The target is a DUF6630 domain-containing protein from Streptococcus.

Target sequence: MRTSEIYLEIAPLLTSNQEILESLKVCFETPQTYFQEHADRYDERCIDAEDDEARLQWIGLADELLESGSFVELDWNTEKEDFLYELESLVVKYKLPLQEEWFKEDGDIPLWAQTLDQEWESRGFCLAAMDIDSDSYVLFPCQVRDLSSLITLSQKVNQRFDYAKNM

Starting minibinder sequence: SAERERLARRAQRYIFRLLRREFGESREPLTREELREVRAEIGPEVLAEISDDADVKAFGRELGARIIARVLRRRRR

Folding the sequences together gives this model.
Amino acid sequence: MRTSEIYLEIAPLLTSNQEILESLKVCFETPQTYFQEHADRYDERCIDAEDDEARLQWIGLADELLESGSFVELDWNTEKEDFLYELESLVVKYKLPLQEEWFKEDGDIPLWAQTLDQEWESRGFCLAAMDIDSDSYVLFPCQVRDLSSLITLSQKVNQRFDYAKNM
Amino acid sequence: SAERERLARRAQRYIFRLLRREFGESREPLTREELREVRAEIGPEVLAEISDDADVKAFGRELGARIIARVLRRRRR
């Protein structure tokens, strides 16, 4: 299966927005064209046109979903209060509970993600992450069934989706 | 300055990407302990050395190479 075909299986698991899916089709099928249309996004990450197409495709996916509000990106040293604040809009969308008292004061994002996976287990949800080789975490709530598919598909393109607790 | 801070953030991201590539493609991946050490080192070292007019990639390659060498030295213990 071609790389672009694998990405076209990944994107619908992450969004149903047709405008975003059409933009991502350009990203996956013609990444140099997508780069020219979105150069500012890539420049913020110090990515040039000379970078390989795999990086252009993966980062384009991440940034589309970050800009649409489907993902959040948090620094590795984010405090608990900011973690909860940034996740609030995402958990409301899925009607997932989020209680401050669940989380240890001096934890970190992987530890807090482990707690969320435990609390959301009965609803079939977890906190997922997209590994973009950053010292930040790209995070999203995800059905466990969908994350299983995302993990398998991302391996086929030499990239990584995983549980946030495993980052 | 604001420009220096912007360049520093871009350099920090670029250096981290170089490290992940080096220790994911050519060598054993960074351990969680090594990641923690590197994360704590990159920011201050970038801020200490970067100029307002830096070529971020050239700067990042030079500083990144020093950090890579430091990680490898630690592994030899």

All structures and outcomes described here are computed predictions, and none has been measured.

In the first step, the binder with Q12H and K57E is expected to bind far less avidly than the starting design, which remains the incumbent. Originally, Q12 on the binder's helix 1 hydrogen-bonds to target D135, while K57 on helix 3 rests against target C46 and forms salt bridges with D48 and D51. The variant has no reliable pose. A glutamate facing those aspartates would plausibly be repelled, but the two mutations cannot be judged separately.

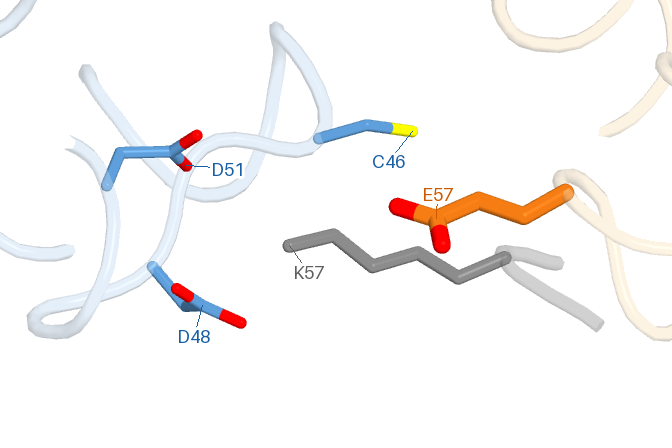
K57E near target C46, D48 and D51, with the old side chain gray, the new one orange and target residues blue. These views use one predicted model apiece and draw its polar contacts as dashes; some don't hold up in repeat predictions, and the text doesn't count them.

The F16H variant, modelled with the target, seems about as good a binder as the incumbent and is not kept. On helix 1, F16 lies against target D133, S134 and D135. Histidine keeps the S134 and D135 contacts, gives up D133 and hydrogen-bonds to the S134 backbone. Elsewhere, binder R9 gains a salt bridge to target D75. A smaller, polar ring appears to suit this polar loop about equally well.

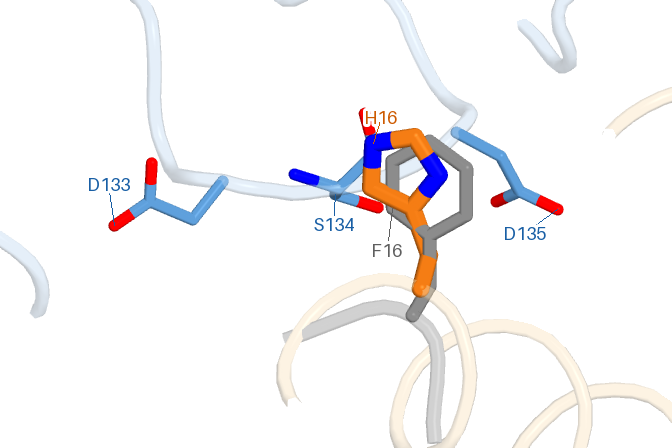
F16H beside target D133, S134 and D135.

With R13D and K57Q, the binder is predicted to engage the target far less strongly, so both are dropped. R13, on helix 1, normally hydrogen-bonds to the backbone of target E44, despite lying near the like-charged R45. No dependable pose emerges for the variant. Together the mutations remove positive charge and add negative charge opposite an acidic surface, a likely cause of the loss.

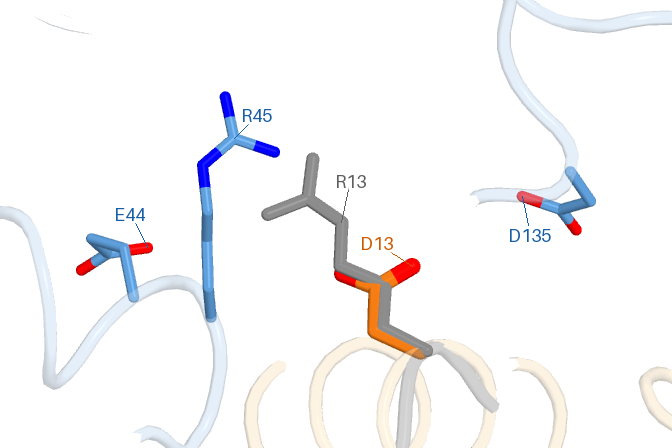
R13D, laid onto the earlier design's pose, near target E44, R45 and D135.

Applied to the incumbent, Q12R is predicted to favor binding greatly, and this variant takes over. Where glutamine offered a hydrogen bond to target D135, arginine lies against that residue and forms salt bridges with both it and D75. Its length and broad, positively charged tip suit a site between carboxylates. Neighbors on helix 1 benefit too, with R9 now pairing with target E44 and R13 with D75.

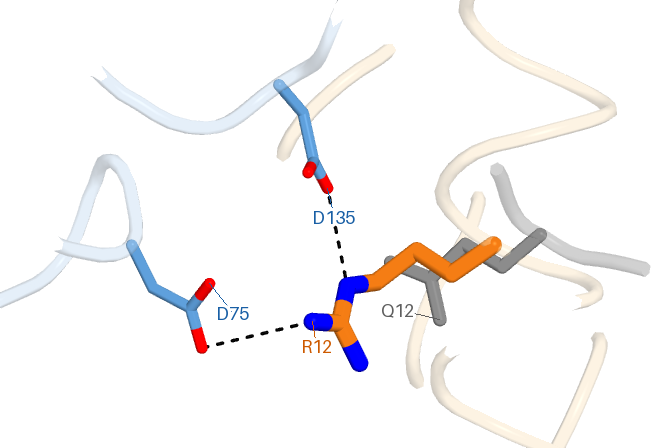
Q12R with target D75 and D135.

The binder with R9N, Y14D and R21W, all on helix 1, is expected to bind far less avidly and is discarded. In the incumbent, R9 pairs with target E44, Y14 leans on C46, and R21 sits near the like-charged R55. The variant cannot be placed with confidence. Losing a positive charge and swapping an aromatic ring for a carboxylate may outweigh any relief near R55.

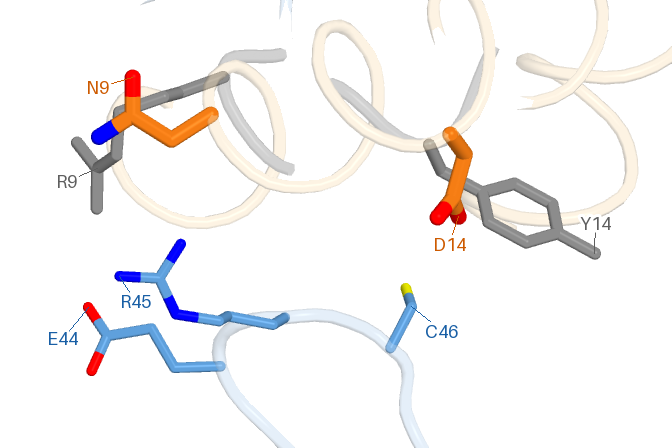
Y14D and R9N near target E44, R45 and C46.

Modelled in complex, the variant with R6K, Y14D and A40L is seemingly a far weaker binder, and the incumbent stands. Before mutation, R6 on helix 1 forms salt bridges with target D43 and E44, and A40 on helix 2 only grazes W76. Again the pose is uncertain. Y14D, which removes the ring against target C46, is shared with the previous step and is therefore a suspect, though it is never tested alone.

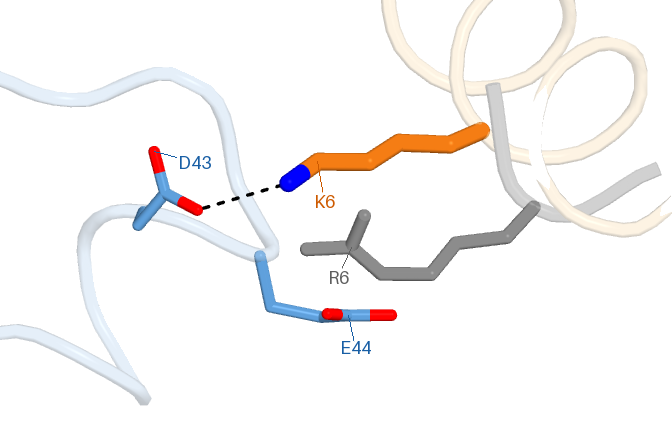
R6K beside target D43 and E44.

A binder carrying R13M, F16L and R17Q is predicted to engage the target far less strongly and is set aside. These mutations alter the middle of helix 1, where R13 now pairs with target E73 and D75, F16 covers the D133 to D135 loop, and R17 hydrogen-bonds to the backbone of R45 and C46. With no trustworthy pose for the variant, the combined loss of charge and aromatic surface is only a plausible explanation.

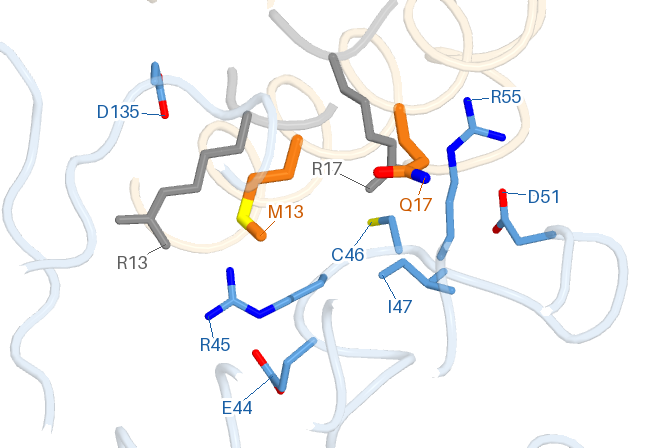
R17Q and R13M among target residues including E44, R45, C46, R55 and D135.

Applied together, R9E and R20K are predicted to disfavor binding, and neither is kept. Lysine at position 20 on helix 1 preserves arginine's salt bridges to target D131 and D133. Glutamate at position 9 loses the bridge to target E44 and finds no stable partner. Binder R12 also stops resting on target D135, and V56 on C46. The charge reversal looks the likelier culprit, since the lysine retains its contacts.

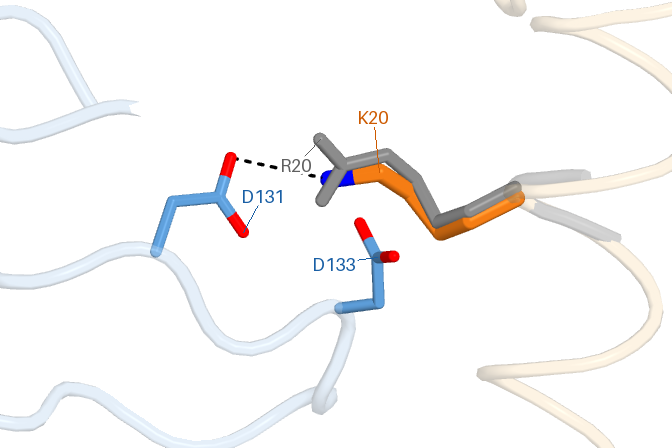
R20K with target D131 and D133.

The binder with R21W and R39F is expected to bind less avidly, leaving the incumbent in place. W21 removes the positive charge near target R55 but makes no lasting contact. On helix 2, F39 lies against target W76, as arginine did, and also touches D135. These contacts do not explain the decline, although a neutral ring may be a poorer neighbor for an aspartate.

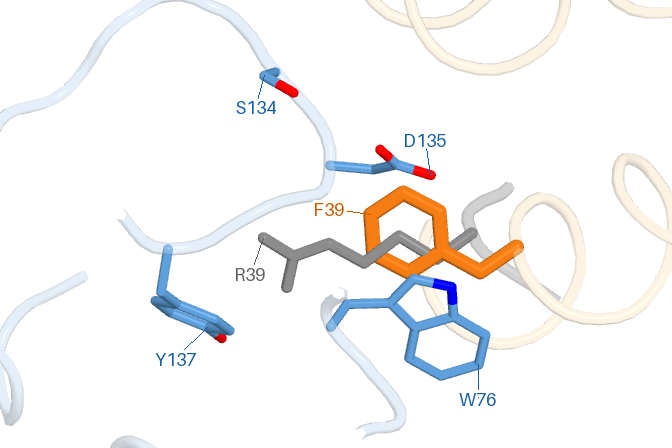
R39F near target W76, S134, D135 and Y137.

The variant with R21Q, R39K and D52E is seemingly a stronger binder when modelled, and it becomes the incumbent. Q21 only brushes target R55 and no longer brings a like charge to it. K39 lies against target W76 and D135, as phenylalanine did, but stays positive. Position 52, in a binder loop, has no stable target contact before or after. Less repulsion with charge retained at position 39 could explain the gain, but no mutation can claim it alone.

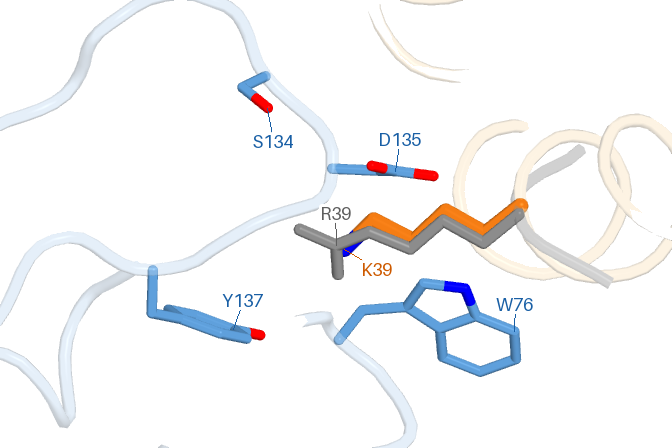
R39K near target W76, S134, D135 and Y137.

The A40R variant is predicted to engage the target about as strongly as the incumbent and is not adopted. Alanine barely reaches target W76, whereas arginine settles against it. Arginine often pairs well with an aromatic ring, yet here the added contact brings no evident benefit.

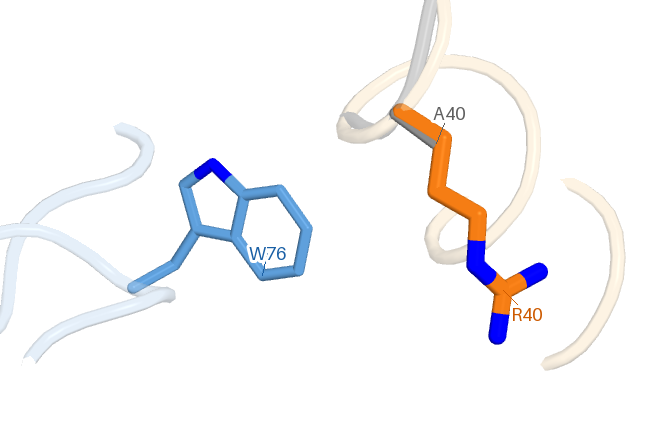
A40R beside target W76.

Applied to the incumbent, R6K, V56F and K57N are predicted to disfavor binding heavily and are rejected. Beforehand, R6 pairs with target E44, and V56 and K57 on helix 3 both touch C46. K57 also hydrogen-bonds to the C46 backbone and pairs with D48. The variant yields no convincing pose. Phenylalanine might crowd C46 and asparagine cannot form a salt bridge, but R6K, present in an earlier large loss, may also contribute.

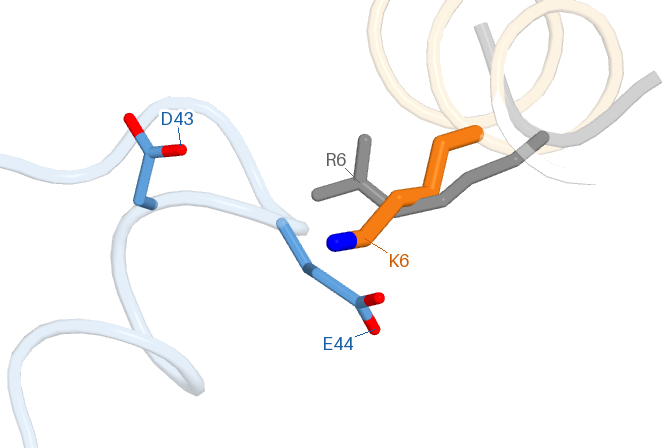
R6K near target D43 and E44.

The binder with L35E and L47E is expected to bind more avidly, and both mutations are carried forward. Neither of these helix 2 positions contacts the target consistently, as leucine or as glutamate. Elsewhere, binder R13 gains a salt bridge to target D135 and R32 a hydrogen bond to the M167 backbone, while R20 no longer rests against D133. The effect seems indirect, perhaps a small adjustment in how the helices sit.

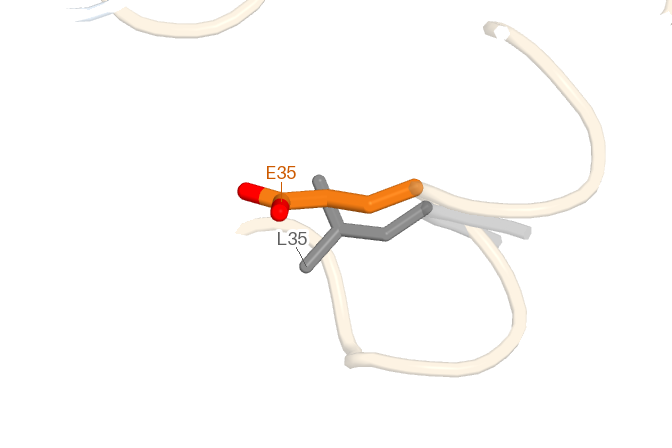
L35E, with no target residue close enough to be drawn.

In the modelled complex, the variant with R10K, R13M and F16G appears a far weaker binder and is discarded. On helix 1, K10 keeps the salt bridge to target D43 but loses the hydrogen bond to its backbone. M13 lies against target R45 and I132, forfeiting the bridges to E73, D75 and D135. G16, lacking a side chain, scarcely reaches D133. The pose shifts, and binder R20 loses its bridge to target D131. The charge at 13 and the ring at 16 may together hold the helix in register.

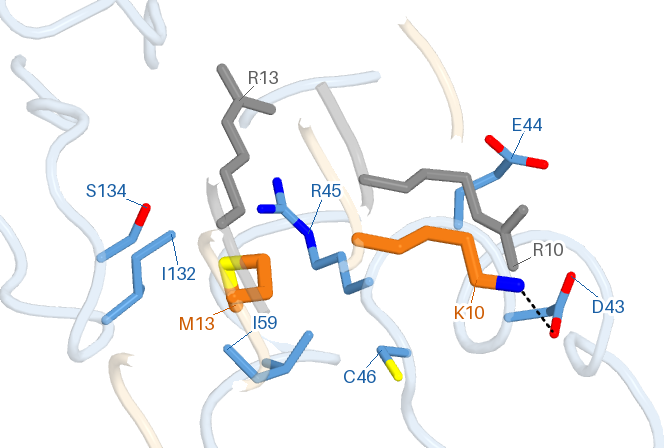
R13M and R10K among target residues including D43, E44, R45, C46 and I132.

With R17T and K57P, the binder is predicted to engage the target about as strongly as the incumbent, which stays. T17 trades arginine's hydrogen bonds to the backbone of target R45 and C46 for one to the D133 backbone, and removes a like charge near R55. P57 still touches target C46 but has no bridge to D48. Other contacts along helix 1 rearrange. Gains may offset losses, and neither original side chain appears indispensable.

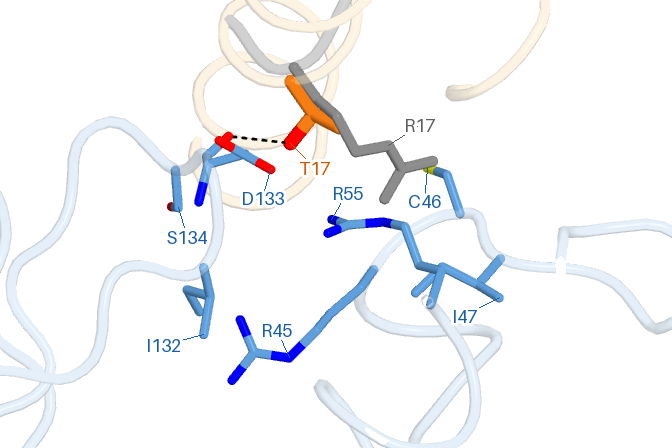
R17T among target residues including R45, C46, R55 and D133.

Applied to the incumbent, R36A is predicted to be roughly binding-neutral and is not retained. R36, on helix 2, only skims target W76, and alanine makes no stable contact. Binder R13 loses its bridge to target D135 and A40 its contact with W76, while R20 settles back against D133. Position 36 seems peripheral.

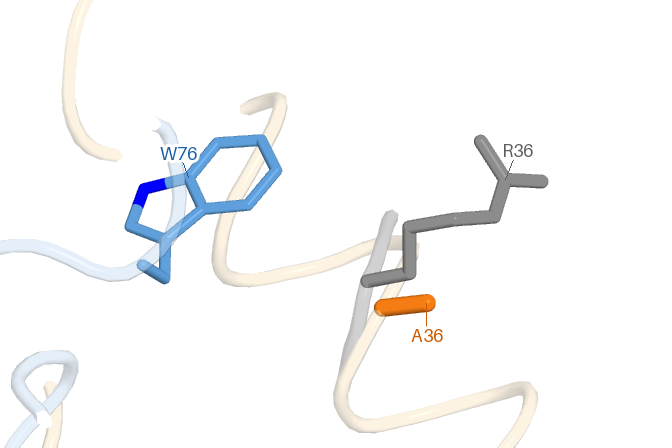
R36A near target W76.

The best design overall carries Q12R, R21Q, L35E, R39K, L47E and D52E. It has a confidently modelled interface and is predicted to bind far better than the starting design.

Final sequence: SAERERLARRARRYIFRLLRQEFGESREPLTREEEREVKAEIGPEVEAEISEDADVKAFGRELGARIIARVLRRRRR

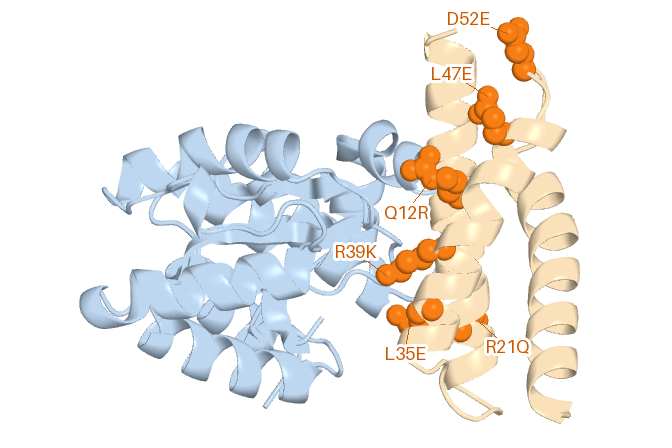
The final complex, with the target pale blue, the binder pale orange and side chains that differ from the start as orange spheres.

The predictions favor a binder whose helix 1 presents long, positive side chains to the target's acidic surface. The clearest case is R12, which bridges target D75 and D135 and is the only mutation to give a gain on its own. Around it, binder R6, R9 and R10 meet target D43 and E44, R13 meets E73, D75 and D135, and R20 meets D131 and D133, contacts that lysine can also make. Rings supply the close packing, with Y14 against target C46 and either phenylalanine or histidine at 16 against the loop around S134.

Beyond that core, the favored design has a neutral glutamine at 21 near target R55, lysine at 39 against W76 and D135, and V56's neighbor K57 against C46 and D48. Positions 17 and 57 can change together without evident cost, and the substitutions tried at 36 and 40 matter little. Glutamates are accommodated at 35, 47 and 52, away from direct contact. The predictions argue against acidic residues at 9, 13, 14 or 57, against removing the charge at 13, and against stripping the ring from 14 or 16, although each of these warnings rests on mutations made in combination.